# Reading a minibinder's interface with a YhcG protein

The target is a YhcG N-terminal domain-containing protein from Limnohabitans sp. Its site is largely helical, a stretch of alanines, leucines and phenylalanines interspersed with charged side chains.

Target sequence: MRKKTELNSEGKGLSAFHNEIKQILQSARSKAQTAVNSAMVEAYWLIGKRIVEEEQAGKAKAKYGKRLMEELSIALTSDFGKGFSYANLYNCRQFYLKFPEQNILYTLCRELSWSHCRLIMRVDDPKAVEYYCHESRAENWTVRELERNIKSHSYQRLLSSQANPTNKTAPKGKLLDFIKDPYVLEFLQLPEQGTLKESKLEQAIFILT

Starting minibinder, 71 residues: MSEAEFMAEFEELANDDDEDNPLFRELVSAFASYARALFKTFGDSDGARDAASQMLSYLRRMRRLLRALRR

Modelled complex:
């Protein structure tokens, strides 16, 4: 016997019930997405740390540096799948060099995706870094929005014109796009958005809507 | 695998942290909570089971990666 949810009093109560369930699922999903961000950034930071430590320990192995990352890329890809290209390992190395203290994972980069962190690590001014990290979280910027703000010097414009709150409240749709971060999708071996067969995780959520 | 078996696997991962890693424990806790919400909403469906299975697979791969990076 399957339990049935019947329409109870007046339809209006049923609509409110559906919205409560949807919000519970979205909240749980949002917490999971945030935790994935933190774990992925931590993994990539640790990879960068390890690369730099091996380079420093191998001072007599200067010819070994490029070979080190090429060999590491092959090994990590073999053991863990995609997401460990040579180019991405170089980004990990640069991220650690930029932010060598692990507490960055709990402060400045908290809740940001690896794709956001790759852009932010290239910003020279530490105060601009703080601004872009804060705005990315507060306004739920996509990677493209963050990139546009960096390229158009939004921080410098803020300093010269006194801050106007020109931002608009971002809908929850931007948070739903996080699970489709290409580094997360590659690590999970999930298809990109737009294929006919989406993740069953996302499919289970959208059945209610 | 049943909902109870999935929840036991999530608990094993949370307790099998060789080092105190608060970010990994938060990840396991968040995934377990999301899987529980999916089972409560959709029952013991193929969708809920497949999502829980994908979450466990991700957690095990992340644990292996983090252990390898920490020595």
């Amino acid at each position: 016997m399957r339990k049935k949810t019947e329409l109870n009093s007046e339809g209006k109560g049923l609509s409110a019930f559906h919205n409560e369930i949807k919000q519970i699922l979205q909240s749980a999903r949002s917490k999971a997405q945030t935790a994935v961000n933190s774990a992925m950034v931590e993994a990539y930071w640790l990879i960068g740390k390890r690369i730099v430590e091996e380079e420093q320990a191998g001072k007599a192995k200067a010819k070994y540096g490029k070979r080190l990352m090429e060999e590491l890329s092959i090994a990590l890809t073999s053991d863990f799948g995609k997401g460990f290209s040579y180019a991405n390992l170089y980004n990990c190395r640069q991220f650690y060099l930029k932010f060598p203290e692990q507490n960055i994972l709990y402060t400045l980069c908290r809740e940001l995706s690896w794709s956001h962190c790759r852009l932010i690590m290239r910003v020279d001014d530490p105060k601009a870094v703080e601004y872009y990290c804060h705005e990315s979280r507060a306004e739920n910027w996509t990677v493209r929005e963050l990139e546009r703000n960096i390229k158009s010097h939004s921080y410098q414009r803020l300093l010269s014109s006194q801050a106007n709150p020109t931002n608009k409240t971002a809908p929850k749709g931007k948070l739903l796009d996080f699970i489709k971060d290409p580094y997360v999708l590659e690590f999970l071996q999930l298809p990109e958005q737009g294929t006919l067969k989406e993740s069953k995780l996302e499919q289970a959520i959208f059945i209610l809507t | 695998m049943s909902e109870a078996e999935f929840m036991a696997e999530f608990e094993e991962l949370a307790n099998d942290d060789d080092e105190d890693n608060p970010l990994f424990r938060e990840l396991v806790s968040a995934f377990a909570s999301y899987a529980r919400a999916l089972f409560k909403t959709f029952g013991d469906s193929d969708g809920a089971r497949d999502a829980a299975s994908q979450m466990l697979s991700y957690l095990r791969r992340m644990r292996r990666l983090l252990r390898a990076l920490r020595r």

The binder meets this surface with its second and third helices. Every structure and outcome here is computed rather than measured, so read each effect on binding as a prediction. Each step edits the current lead, the best design so far, and is compared with it.

## 1. E26R

Binder Glu26, in helix 2, only grazes target Ala35. What does reversing its charge do?

Prediction: Computed binding goes up, and E26R is carried forward. Arg26 also just grazes Ala35, while target Phe187 loses its packing with binder Tyr58 and its backbone hydrogen bond with binder Arg61. These contacts do not explain the gain.

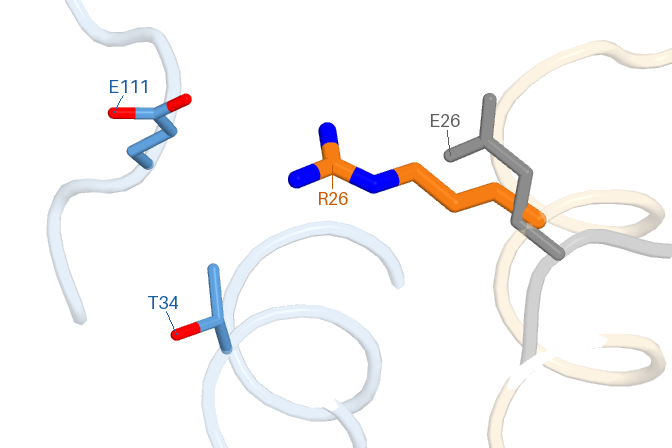
E26R, with the old side chain in gray, the new one in orange, and target Thr34 and Glu111 in blue. Here and below, any dashes link polar atoms that lie close in one sampled model; the text counts only contacts that most of the models share.

## 2. Y34W

Binder Tyr34, in helix 2, rests against target Ala28 and Arg29. How does a larger aromatic group fare?

Prediction: It ranks far worse. Tryptophan keeps both contacts and adds target Ala32, which suggests that ring shape or chemistry matters more than added surface.

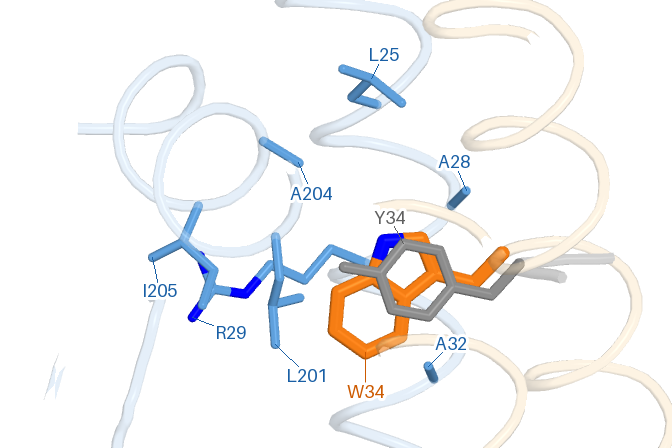
Y34W beside target Leu25, Ala28, Arg29 and Ala32.

## 3. M55Y

Binder Met55, in helix 3, has no lasting contact with the target. Does tyrosine make a difference?

Prediction: The edit is predicted to be harmful. Tyr55 finds no steady partner either, and although binder Arg61 regains its hydrogen bond to the target's Phe187 backbone, the decline goes unexplained.

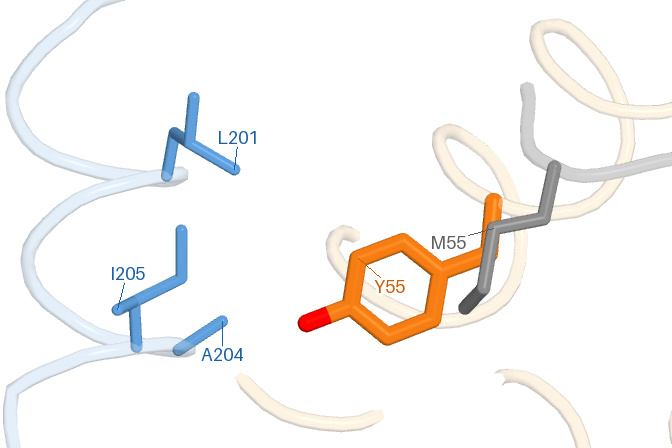
M55Y with target Leu201, Ala204 and Ile205.

## 4. G47E

Binder Gly47, also in helix 3, makes no regular target contact. What happens with glutamate?

Prediction: Predicted binding is improved, so G47E joins E26R in the current lead. Glu47 has no steady partner, but binder Tyr34 gains target Phe178 and binder Tyr58 recovers target Phe187. Glutamate favors helices more than glycine does and may steady the fold.

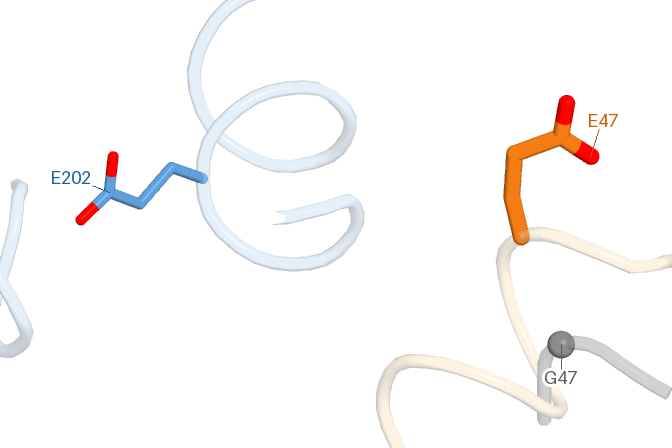
G47E with target Glu202.

## 5. F31M, Y34F and D50H

In binder helix 2, Phe31 touches target Ala32, Val36 and Phe178, while Tyr34 spans target Leu25, Ala28, Arg29, Ala32 and Phe178. Binder Asp50, in helix 3, has no steady partner. What if all three change?

Prediction: Computed binding goes down sharply. Met31 only brushes Ala32 and Val36, Phe34 loses Leu25 and Phe178, and His50 stays unengaged, though binder Leu66 gains target Glu42. Thinner helix 2 packing is a plausible cause, but no single edit can be blamed.

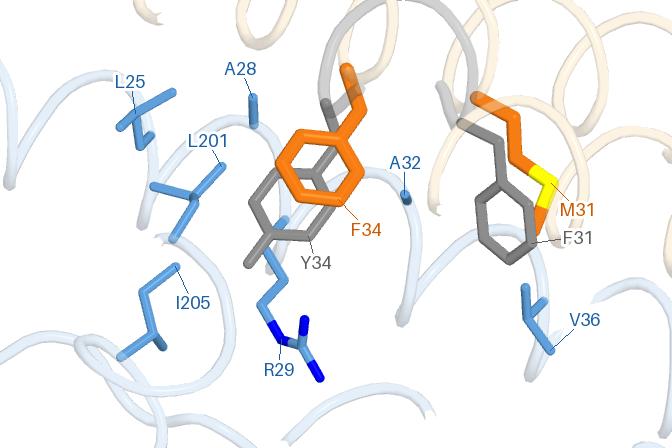
Y34F and F31M with target Leu25, Ala28, Arg29, Ala32 and Val36.

## 6. L27A

Binder Leu27, in helix 2, lies against target Ala35 and Val36. What does trimming it do?

Prediction: The predicted effect is negative. Ala27 reaches only Ala35, and contacts elsewhere are both gained and lost. Leucine's length probably helps cover the nonpolar Val36.

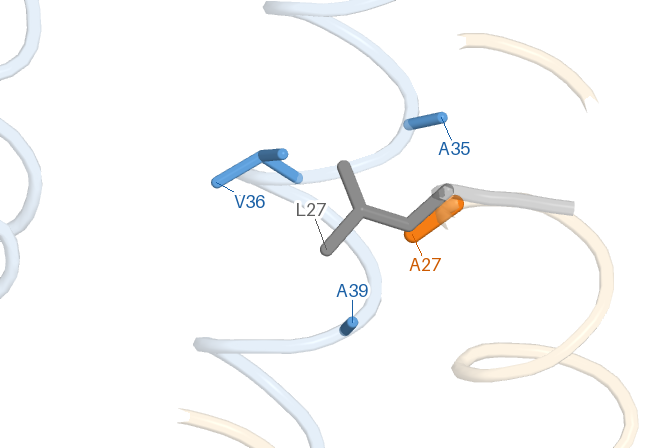
L27A with target Ala35, Val36 and Ala39.

## 7. Y34H

Binder Tyr34 still spans the target patch from Leu25 to Ala32, plus Phe178. How does a smaller, more polar ring compare?

Prediction: Predicted binding is greatly reduced. His34 retains every partner except Leu25. It may cover this largely nonpolar patch less well than tyrosine.

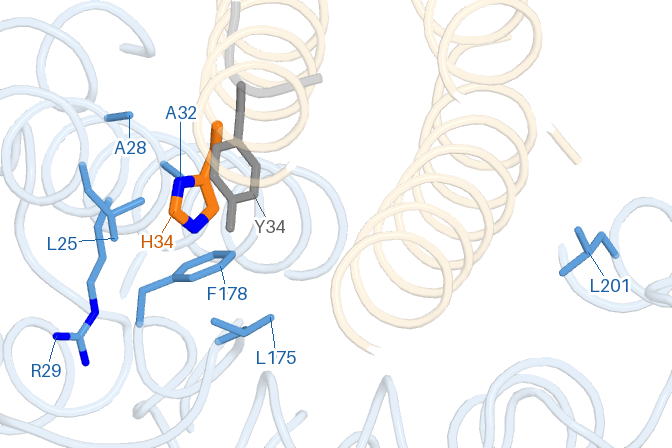
Y34H with target Leu25, Ala28, Arg29, Ala32 and Phe178.

## 8. L65V

Binder Leu65, in helix 3, nestles among target Phe80, Phe84 and Phe187. What follows from swapping in valine?

Prediction: The design ranks much worse. Val65 misses Phe84, and binder Arg61 stops packing against Phe187, though binder Pro22 gains target Tyr106. Valine is probably too short for this aromatic cluster, and it is less suited to a helix.

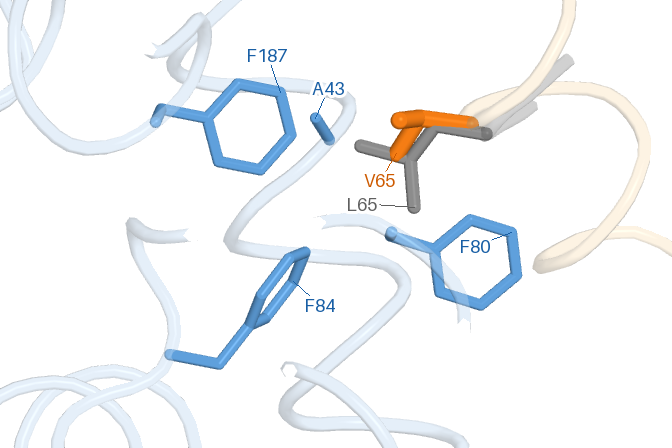
L65V with target Phe80, Phe84 and Phe187.

## 9. L23M, L27I and S33M

Along binder helix 2, Leu23 contacts target Glu42, Leu105 and Tyr106, Leu27 contacts target Ala35 and Val36, and Ser33 skims target Ala28. How do three hydrophobic replacements fare?

Prediction: Together they are predicted to be very harmful. The binder can no longer be placed reliably, so neither the new contacts nor the responsible edit can be identified.

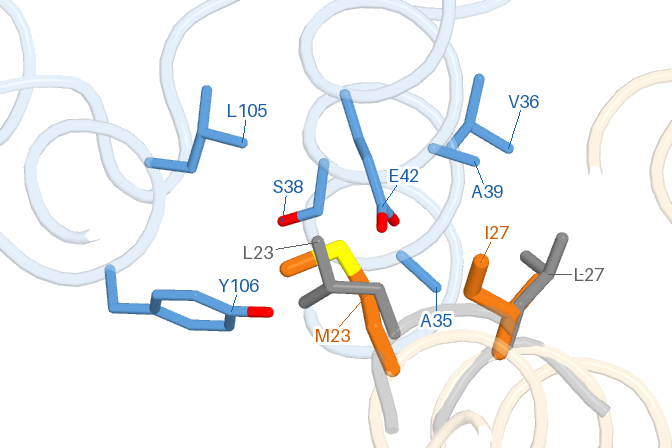
L23M and L27I with target Ala35, Val36, Glu42, Leu105 and Tyr106.

## 10. Y34Q

Binder Tyr34 lays its ring across target Leu25, Ala28, Arg29, Ala32 and Phe178. What does a flexible amide do there?

Prediction: Computed binding drops steeply, and the model settles on no dependable arrangement. Glutamine presumably cannot replace the broad packing surface of tyrosine.

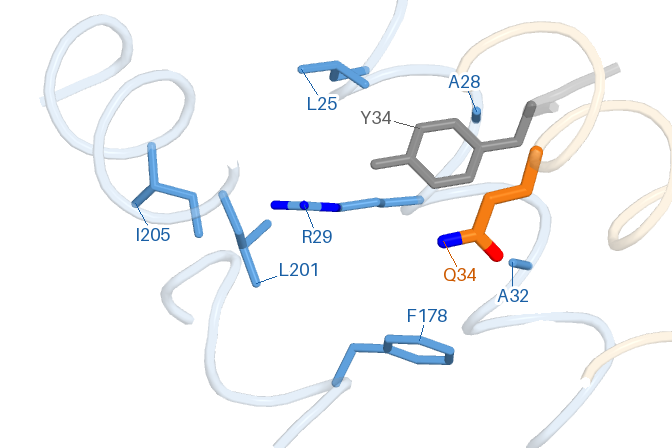
Y34Q with target Leu25, Ala28, Arg29, Ala32 and Phe178.

## 11. L65E

Binder Leu65 faces target Phe80, Phe84 and Phe187. What if it becomes glutamate?

Prediction: The predicted effect is strongly negative, with no trustworthy placement of the binder. Burying a charge among phenylalanines is likely to be costly.

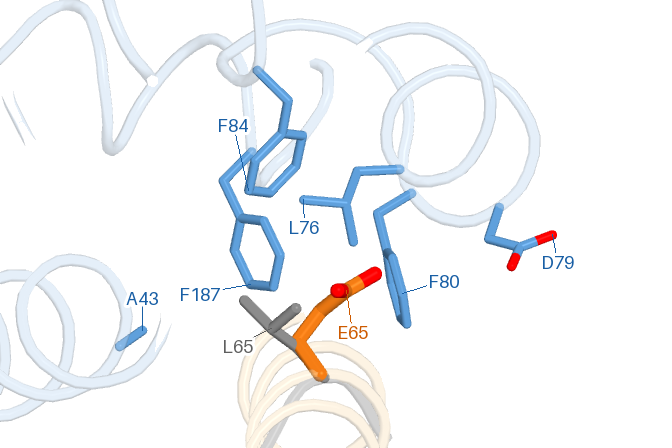
L65E, overlaid on the current lead's pose, with target Asp79, Phe80, Phe84 and Phe187.

## 12. L23F, L38N and L66Q

Binder Leu23 touches target Glu42, Leu105 and Tyr106. Binder Leu38, in helix 2, meets target Leu25, and binder Leu66, in helix 3, meets target Ala43. What comes of replacing these leucines?

Prediction: Predicted binding is essentially unchanged, and the current lead stays. Phe23 adds target Ser38, Asn38 hardly reaches Leu25, and Gln66 hydrogen-bonds to Glu42. Each edit may be tolerated, or gains may cancel losses.

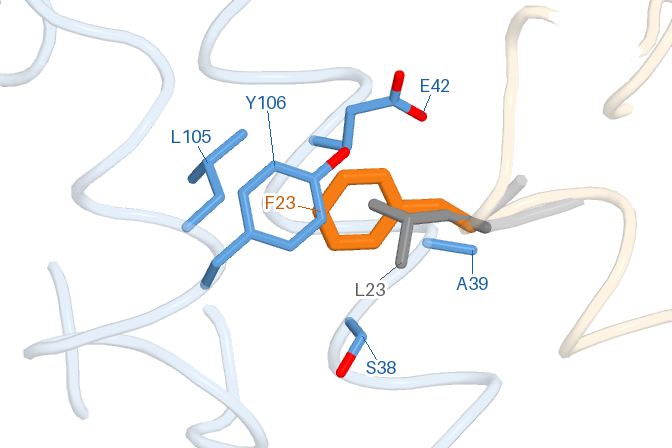
L23F with target Ser38, Glu42, Leu105 and Tyr106.

## 13. L23D

Binder Leu23 remains against target Glu42, Leu105 and Tyr106. How does aspartate compare?

Prediction: It ranks far worse. Asp23 touches target Ser38 and Tyr106 but loses Leu105 and brings a negative charge near Glu42. Binder Tyr34 also loses target Phe178, and binder Arg61 its hydrogen bond to the target's Phe80 backbone. Repulsion and lost hydrophobic packing probably both contribute.

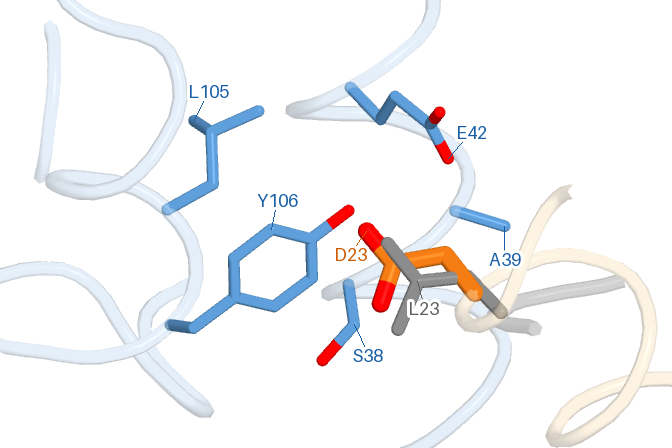
L23D with target Ser38, Glu42, Leu105 and Tyr106.

## 14. T41F, A51I and M62K

Binder Thr41, in helix 2, touches target Ile21 and Leu25. In binder helix 3, Ala51 has no steady partner, while Met62 sits against target Ala39, Met40 and Phe187. What does this combination do?

Prediction: Predicted binding is severely reduced, and the binder's position becomes uncertain. Lysine in methionine's nonpolar setting is a reasonable suspect, but the two bulkier replacements could also be responsible.

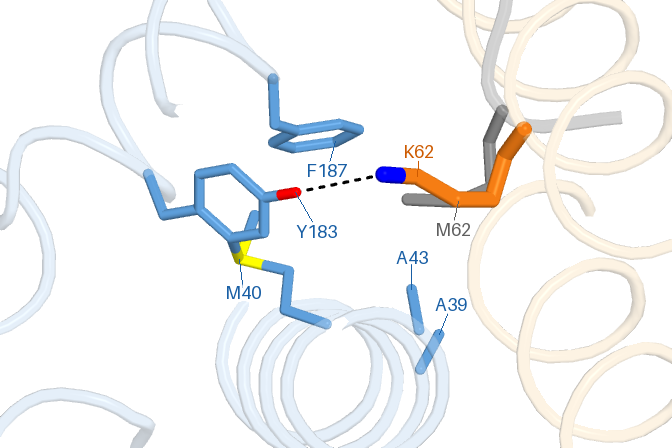
M62K with target Ala39, Met40 and Phe187.

## 15. Y34R

The target partners of binder Tyr34 include Leu25, Arg29 and Phe178. What happens with a long, positively charged side chain?

Prediction: The edit is predicted to be highly harmful, and no reliable complex emerges. Repulsion from Arg29 is possible, but uncharged replacements also fare badly, pointing to the loss of tyrosine's particular fit.

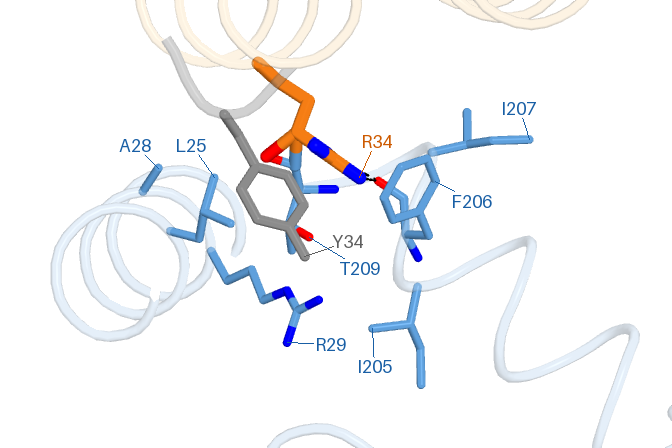
Y34R with target Leu25, Ala28 and Arg29.

## 16. L66M

Binder Leu66 leans on target Ala43. Does a more flexible hydrophobic chain change things?

Prediction: The edit is predicted to be harmless, ranking about the same, and is not kept. Met66 reaches target Ala39, Glu42 and Ala43. The binder shifts, gaining a salt bridge from its Glu47 to target Lys200 and trading several packing contacts, changes that may offset one another.

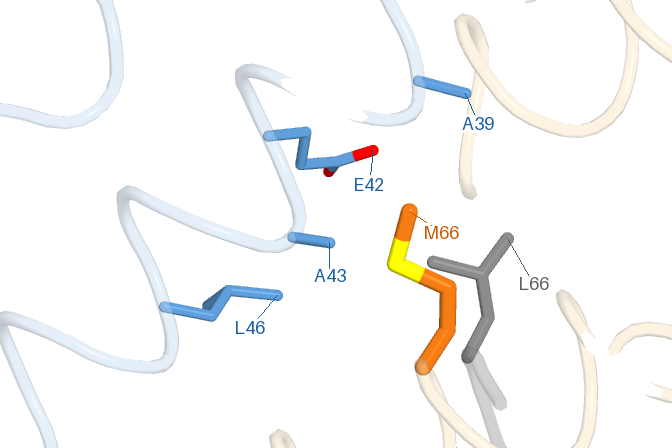
L66M with target Ala39, Glu42, Ala43 and Leu46.

## 17. N21S, F42Y and Y58F

Binder Asn21, in a loop, hydrogen-bonds to target Glu42. Binder Phe42, in helix 2, touches target Leu25 and Ala204, and binder Tyr58, in helix 3, touches target Val36, Phe187 and Leu188. How do these conservative edits fare?

Prediction: The design ranks better, and all three are kept. Ser21 preserves the hydrogen bond, Tyr42 moves to target Leu175, and Phe58 exchanges Val36 for target Val184. Binder Ala51 gains target Leu175 and Leu176, and binder Leu66 gains target Glu42. Engaging those loop leucines may explain the improvement, though the credit belongs to the edits as a group.

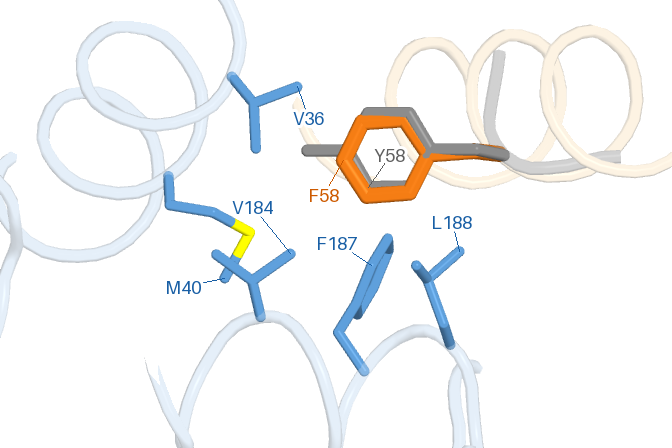
Y58F with target Val36, Val184, Phe187 and Leu188.

## The resulting design

The best design overall carries N21S, E26R, F42Y, G47E and Y58F. It ranks far better than the start, and its interface is predicted with confidence.

Final sequence: MSEAEFMAEFEELANDDDEDSPLFRRLVSAFASYARALFKTYGDSDEARDAASQMLSFLRRMRRLLRALRR

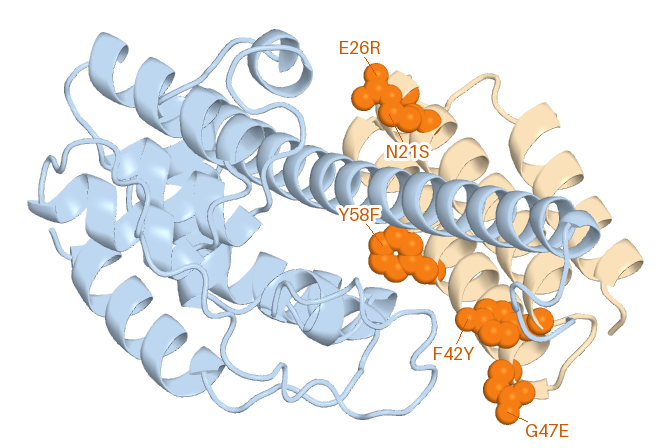
The final complex, with the target pale blue, the binder pale orange and side chains that differ from the start as orange spheres.

## What does this target want from a binder?

The predictions favor closely fitted, mostly hydrophobic packing from two helices. The clearest preferences are tyrosine at binder position 34, across target Leu25, Ala28, Arg29 and Phe178, and leucine at 65, among the target's phenylalanines. Binder position 27 prefers leucine to alanine, and 23 appears to need a sizeable nonpolar side chain.

Binder Phe31, Phe58 and Met62 extend the modelled packing, while binder Tyr42 and Ala51 meet the target's Leu175 loop, though these positions are tested only in combinations. Target Glu42 takes a hydrogen bond from binder Ser21 and a salt bridge from binder Arg70. Binder position 66 seems tolerant, and Arg26 and Glu47 are favored despite little or no direct contact.

The predictions argue against replacing binder Tyr34, shortening Leu27 or Leu65, or placing an acidic side chain at 23 or 65. They also give no assurance that a bigger side chain with more contacts makes a better design.